The target is the anti-adapter protein IraM from Enterobacteriaceae.

Target sequence: MQWNIENSLVCPVTGTGFSVAASAKNLKLIIWYNGDYFLRVGSVINITKNEVLINGKPGDLQVIHAFPYTETLWSTFSRYIDCPGNLNPMLLICNRRSVCKFALCPYGTRQKRPQ

Starting minibinder sequence: GKHYDFDEEAVEAVYEIARMNPSLFERFLRFLRRFFPGHPRLLERLERGYYRAKRRYPDDPRRLYRALANLVLEFMHGVNQ

The two are predicted to dock like this:
């Protein structure tokens, strides 16, 4: 089945993502996942029995859990998950010291180290 | 209380997606404890409801996923009160 990503959140403290996925049949889900990538708005996912394609290419999307979409659930996640890039994806430097579990920022923002 | 009646096709889609990575609702419970620490009674009710649903539907993952979705919505409704 094909899913279009309509919204997404980076959760820095867990190193995971939450995305709203919509199908052509007016089905909407919230998916909670980890992997080597972050699903940006406009991404297209095709899920079959044996593989996941992300924008037409094989991907290692590890879904932790999925939920039927409700505005209440999504607005609650949006309010409590506080990655600066969720509000400003064009942020150049992130000053959140080592609380972020992503080794590479999903938004491409430079994170202050450490070694 | 109030039961949220999810579309059957949405429940099937949740089952299909979660089946690819059967990482469990228990990881989500840990997430909720981390992000909503001020609601211990709601968290306890949710956790007890989860184990009750697992016992009730050991061989019916679709009914289990429906029950879990309702528990999460009840929790979120309580948090937003």

All the structures and binding outcomes described here are computed predictions, and none has been measured.

Does Ala10Gly, which removes a methyl group in the binder's first helix that grazes target Leu27 and Leu29, compromise recognition of the target? Yes, predicted recognition is compromised. The mutant cannot be placed on the target with confidence, so its contacts are unknown. Glycine makes a backbone more flexible and may loosen the helix, in addition to giving up a small nonpolar contact.

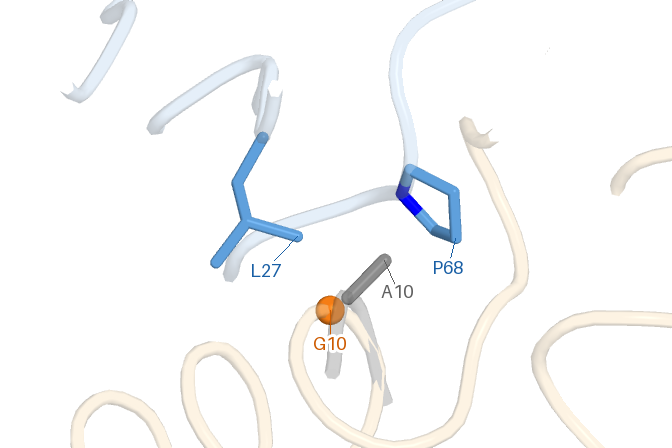
Ala10Gly is shown with the old side chain in gray, the new residue in orange, and target Leu27 and Pro68 in blue. Each close-up shows one of several predicted models, with close polar atoms joined by dashes; the text follows the consensus of the predictions, so the two can differ.

Is Val79Lys, at a fourth-helix position in light contact with target Tyr80, expected to increase the binder's affinity? No, a large decrease is expected. No reliable bound arrangement emerges. A long, charged lysine may be a poor substitute for a compact nonpolar group here, even though the original contact looks minor.

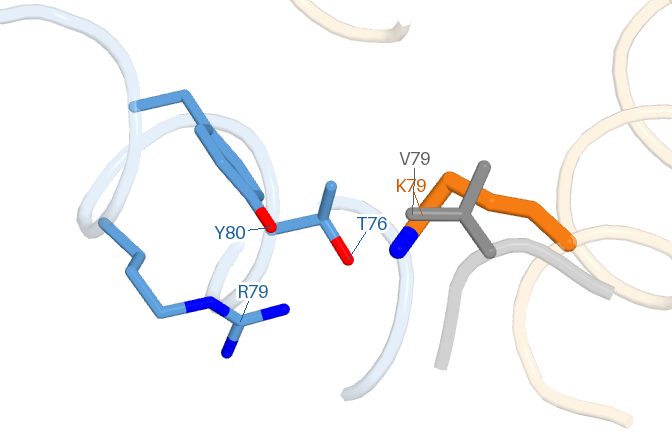
Val79Lys appears with target Thr76, Arg79 and Tyr80.

Arg34Tyr replaces a second-helix arginine that rests against target Val13. Does it compromise binding relative to the parent sequence, meaning the best design so far? No, predicted binding roughly matches, and the mutation is not kept. Tyrosine also rests on Val13, while binder Ile17 loses contact with target Trp3. The valine seems content with either an aromatic ring or the hydrocarbon stem of arginine.

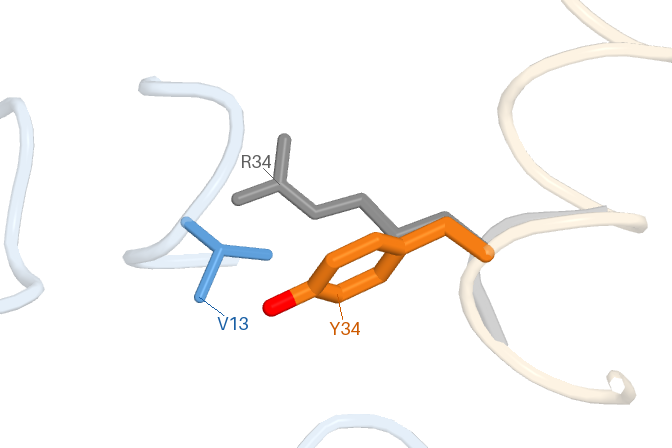
Arg34Tyr is drawn beside target Val13.

What happens to affinity when Val72Ala shortens a fourth-helix side chain that only brushes target Phe67 and Leu73? Predicted affinity falls. The modelled complex is too uncertain to read contacts from, but trimming the valine plausibly leaves a gap next to these hydrophobic residues or within the binder itself.

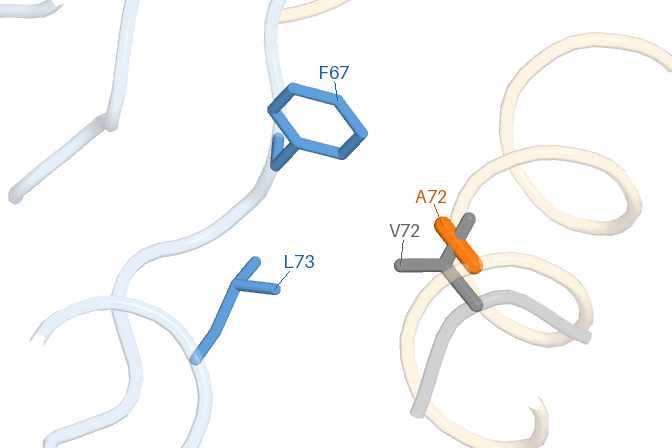
Val72Ala is shown with target Phe67 and Leu73.

Does Met20Arg, at a first-helix position with no consistent target contact, compromise recognition? No, predicted recognition is essentially unaffected, and the parent sequence stays. Arginine forms hydrogen bonds to the backbone of target Thr48 and Lys49, while binder Ile17 comes away from target Trp3. The new bonds may only repay the cost of taking a flexible, charged side chain partly out of water.

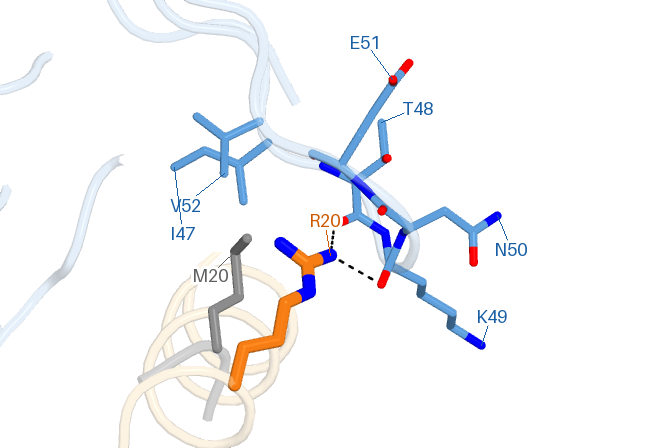
Met20Arg appears alongside the target stretch from Ile47 to Val52.

Met76Arg changes a fourth-helix methionine that lies against Leu73, Thr76 and Phe77 on a target helix. Is it expected to increase affinity? No, a steep decrease is expected. The mutant has no trustworthy placement on the target. The likely difficulty is that arginine brings a charge into a largely nonpolar patch, where little can replace the water it sheds.

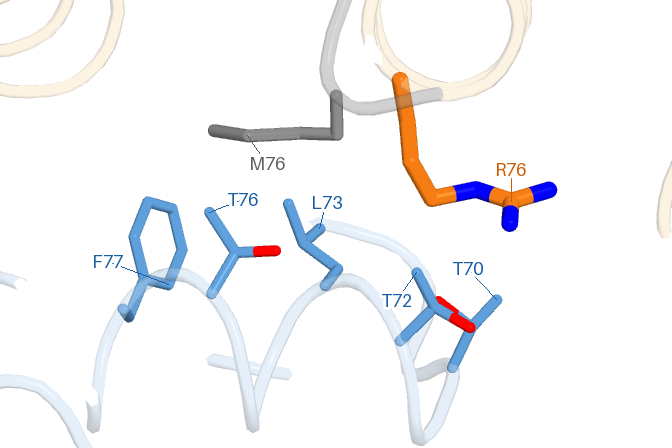
Met76Arg is drawn with target Thr70, Thr72, Leu73, Thr76 and Phe77.

Does Val72Trp, which enlarges the binder residue lightly touching target Phe67 and Leu73, compromise binding relative to the parent sequence? Yes, it compromises predicted binding, and the bound geometry is uncertain. Since alanine also does worse, this position probably has room for something close to valine in size, with too little space for an indole ring.

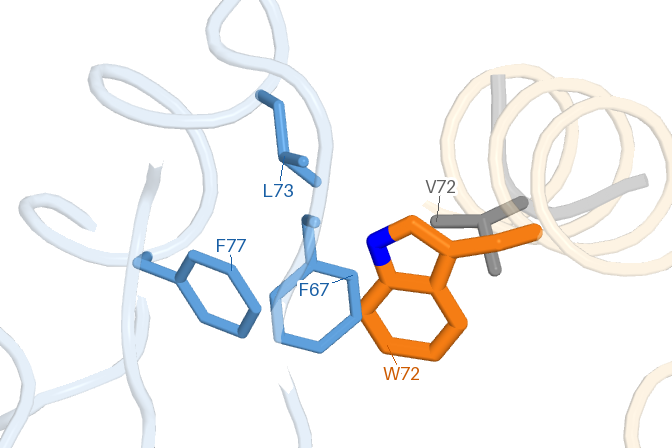
Val72Trp is shown with target Phe67, Leu73 and Phe77.

What happens to affinity when Met76Leu puts a branched side chain where the binder's methionine meets target Leu73, Thr76 and Phe77? Computed affinity falls. Leucine keeps the first two contacts but misses Phe77, which binder Phe28 also loses. New contacts from binder Phe31, Leu73 and Val79 to target Thr14, Leu73 and Tyr80, respectively, do not compensate. Together with the arginine mutant, this suggests that the site needs both the nonpolar character and the flexible reach of methionine.

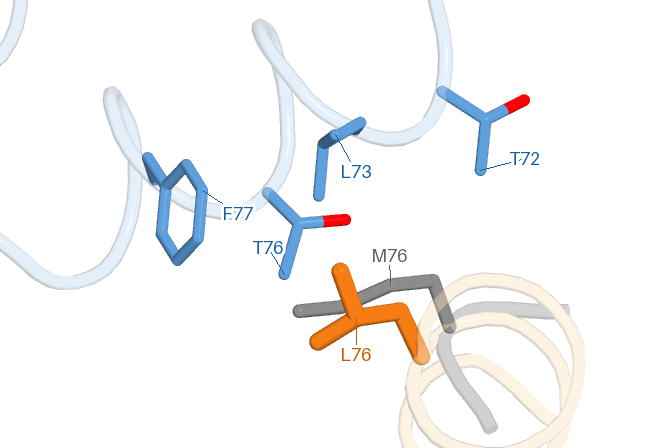
Met76Leu appears with target Thr72, Leu73, Thr76 and Phe77.

Does Glu9Val, replacing a first-helix glutamate that leans on target Leu27, compromise recognition? Yes, recognition is predicted to suffer, and no dependable complex is obtained. Although valine might seem a natural partner for leucine, it is shorter than glutamate and branches next to the backbone, so it may reach less well and support the helix less well.

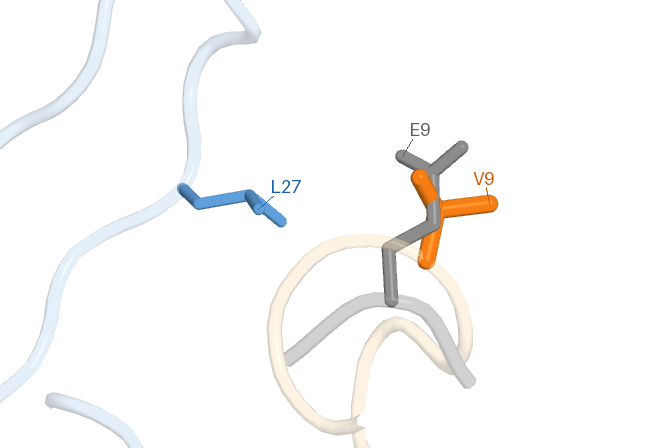
The Glu9Val mutant is laid onto the parent sequence's pose beside target Leu27.

Val14Ser puts a small polar residue in the first helix, where valine contacts Ala66, Phe67 and Pro68 on a target strand. Is it expected to increase affinity? Yes, a large increase is expected, and this mutant becomes the parent sequence. Serine retains the Ala66 contact, while binder Leu73 and His77, over in the fourth helix, both gain contact with target Thr72. One reading is that valine crowds the strand and a smaller residue lets the whole binder settle better.

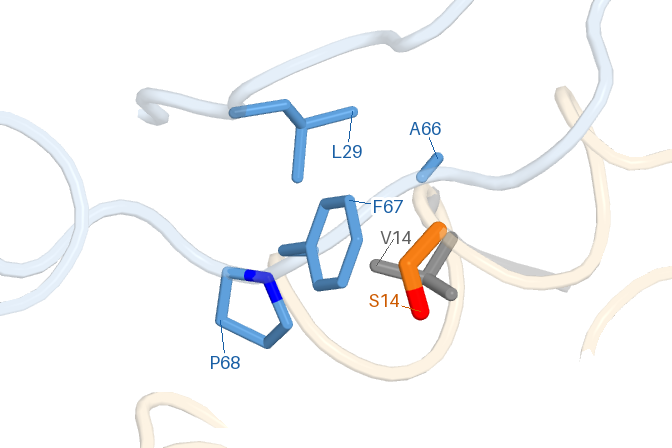
Val14Ser is drawn with target Leu29, Ala66, Phe67 and Pro68.

Does Phe35Ile, at a second-helix position now resting on target Cys11 and Val13, compromise binding relative to the parent sequence? No, modelled binding is about equal, and phenylalanine stays. Isoleucine meets target Tyr80 instead. Elsewhere, gains such as binder Val11 against target Pro68 accompany losses such as binder Phe25 against target His65, so the rearrangements may simply cancel.

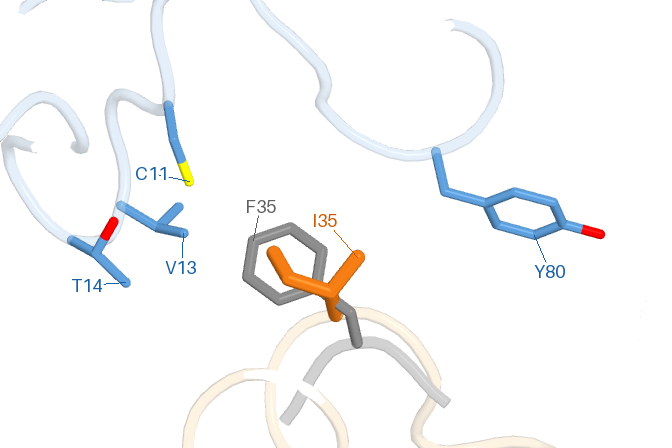
Phe35Ile is shown with target Cys11, Val13, Thr14 and Tyr80.

What happens to affinity when Tyr65Leu removes a fourth-helix aromatic ring that sits against target His65? Predicted affinity falls sharply. Leucine only skims target His65 and Ala66, and binder Val72 loses target Leu73, although binder Ala18 gains contact with the histidine. A flat ring with a polar group may fit along this strand in a way that a branched hydrocarbon cannot.

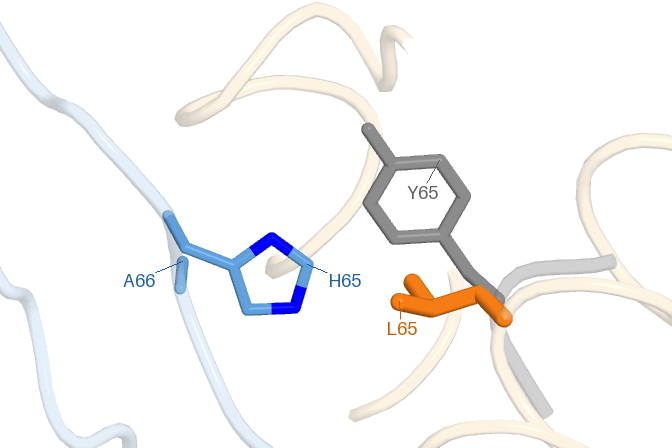
Tyr65Leu appears beside target His65 and Ala66.

Does Ala18Val, adding bulk where the first helix just reaches target Val63, His65 and Ala66, compromise recognition? No, computed recognition is much the same, and the mutation is not carried forward. Valine sits more firmly on His65 and Ala66, but among other shifts, binder Ile17 loses target Ile47 and binder Phe25 loses target His65. Closer packing at one position seems to be paid for by its neighbors.

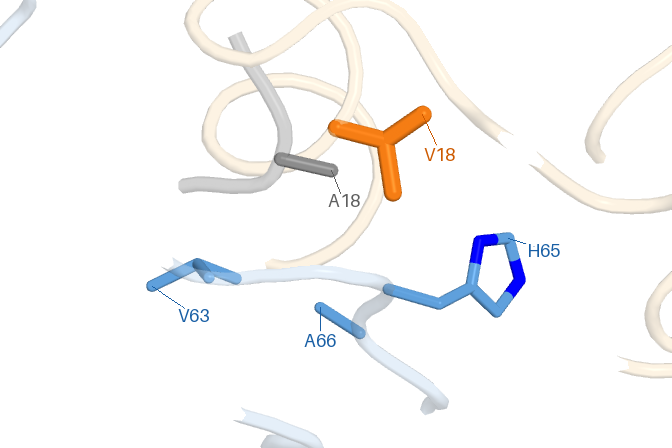
Ala18Val is drawn with target Val63, His65 and Ala66.

Is Tyr65Ile, another replacement for the binder tyrosine that contacts target His65, expected to increase affinity? No, a large decrease is expected. Isoleucine makes no lasting contact with the target, and binder Val72 separates from target Phe67 and Leu73, though binder Phe6 gains target Thr70. As with leucine, hydrophobicity alone appears unable to do the ring's job.

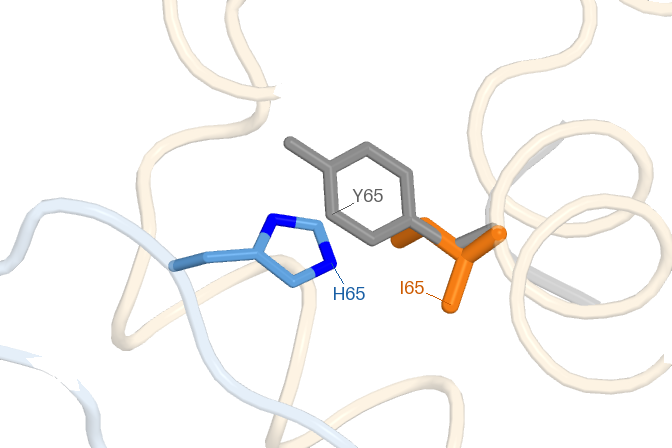
Tyr65Ile is shown beside target His65.

Ala10Tyr puts a large ring where the binder's alanine now lightly touches target Leu27, Lys28, Leu29 and Pro68. Does it compromise binding relative to the parent sequence? Yes, predicted binding is severely compromised. Tyrosine lies against both leucines, but despite some gains elsewhere, binder Ala13 and Ile17 lose target Leu29, and binder Ser14 loses target Ala66. The ring may wedge the first helix out of place. Given the glycine result, alanine seems to balance small size with helix stability.

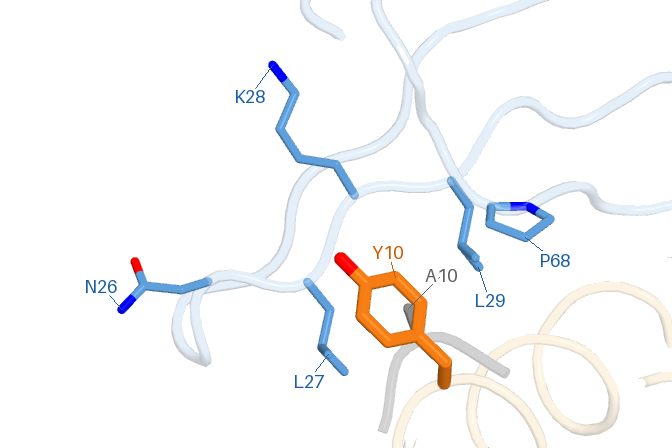
Ala10Tyr appears with target Asn26, Leu27, Lys28, Leu29 and Pro68.

What happens to affinity when Leu24Gly removes a second-helix side chain that rests on target Ile64? Predicted affinity rises, and the mutation joins Val14Ser in the parent sequence. Glycine makes only glancing contact with target Trp32, Ile64 and His65. Binder Phe6, Val11 and Ser14 gain target Thr70, Pro68 and Leu29, respectively, while a few contacts lapse, including binder Ile17 with target Val63. Removing bulk may let the binder seat differently, though the contacts alone do not settle the reason.

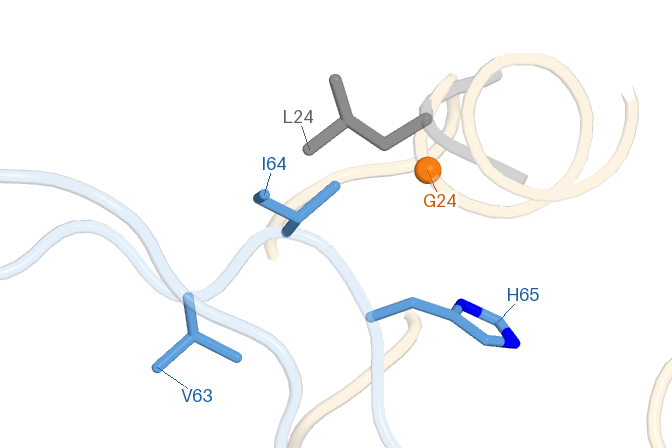
Leu24Gly is drawn with target Val63, Ile64 and His65.

Does Phe25Leu, replacing a second-helix ring that touches target His65, compromise recognition? No, predicted recognition is about unchanged, and the parent sequence is retained. Leucine keeps the histidine contact, while binder Met20 loses target Ile47. A medium-sized nonpolar side chain appears sufficient at this position.

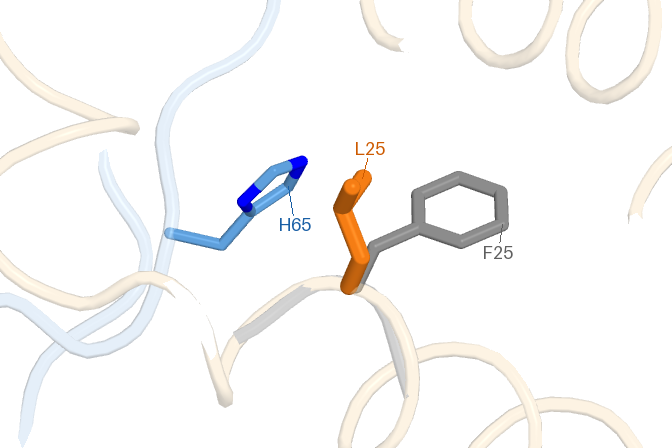
Phe25Leu is shown next to target His65.

Is Glu9Gln, which removes the charge from the binder residue lying on target Leu27, expected to increase affinity? No, little change is expected, so glutamate stays. Glutamine makes the same contact and nothing else shifts. Set beside the valine mutant, this suggests that length and compatibility with a helix matter more here than negative charge.

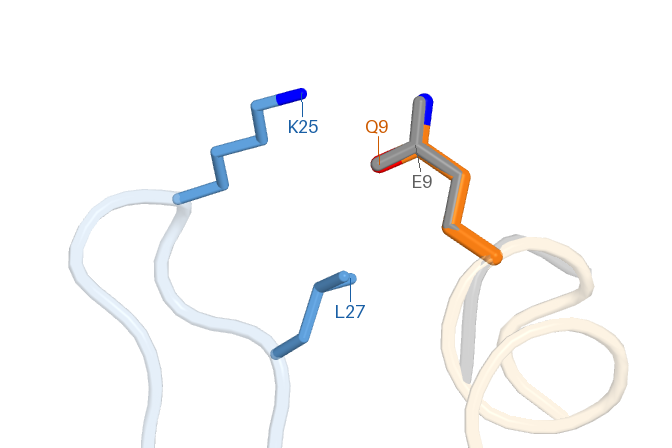
Glu9Gln appears beside target Leu27.

Tyr65His changes the binder tyrosine that, in the current parent sequence, forms a hydrogen bond to the backbone of target Ala66 and rests on target Pro68. Does it compromise binding? No, predicted binding about matches, and tyrosine is kept. The new histidine only grazes target His65, Ala66 and Pro68. Binder Met20 loses its contacts with target Ile47, Thr48 and Lys49, while others form, including binder Phe31 with target Phe77. A flat, polar ring may supply what leucine and isoleucine lack, although those two mutants come from a parent without Leu24Gly.

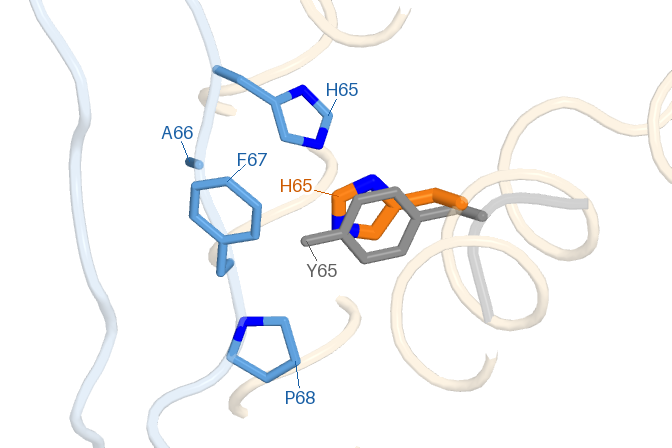
Tyr65His is drawn with target His65, Ala66, Phe67 and Pro68.

The best design overall carries Val14Ser/Leu24Gly. It is predicted to bind far better than the starting sequence, and its interface is modelled with confidence.

Final sequence: GKHYDFDEEAVEASYEIARMNPSGFERFLRFLRRFFPGHPRLLERLERGYYRAKRRYPDDPRRLYRALANLVLEFMHGVNQ

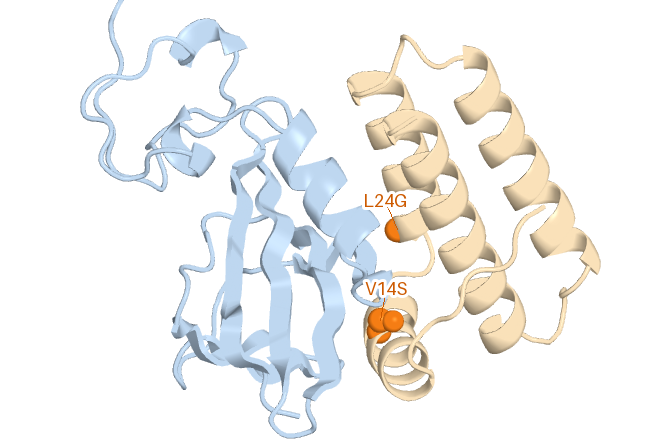
The whole final complex has the target in pale blue and the binder in pale orange, with orange spheres marking the side chains that differ from the start.

Against IraM, the predictions favor a broad, mostly nonpolar interface built from three binder helices. In the first, Ile17 lies against target Trp3, Leu29, Ile47 and Ala66. In the second, Phe28 and Phe31 cover target Trp32 and nearby hydrophobic residues. In the fourth, a flexible, uncharged Met76 reaches target Leu73, Thr76 and Phe77, and position 65 does best with a polar aromatic ring, either tyrosine or histidine. Hydrogen bonds supplement this packing, running from binder Asn21, Arg34 and Tyr65 to the target backbone and from binder Asn80 to target Thr76 and Arg79.

Where the binder approaches the target strand from Ile64 to Pro68, the predictions favor small residues at two positions, serine at 14 and glycine at 24. They also favor keeping binder Ala10, Val72 and Val79, with a long polar residue such as glutamate or glutamine at position 9. Binder positions 18, 20, 25, 34 and 35 each tolerate the one alternative tried, without a clear gain. The changes to avoid are a positive charge at 76 or 79, leucine at 76, a branched aliphatic residue at 65, valine at 9, and either shrinking or greatly enlarging the residues at 10 and 72.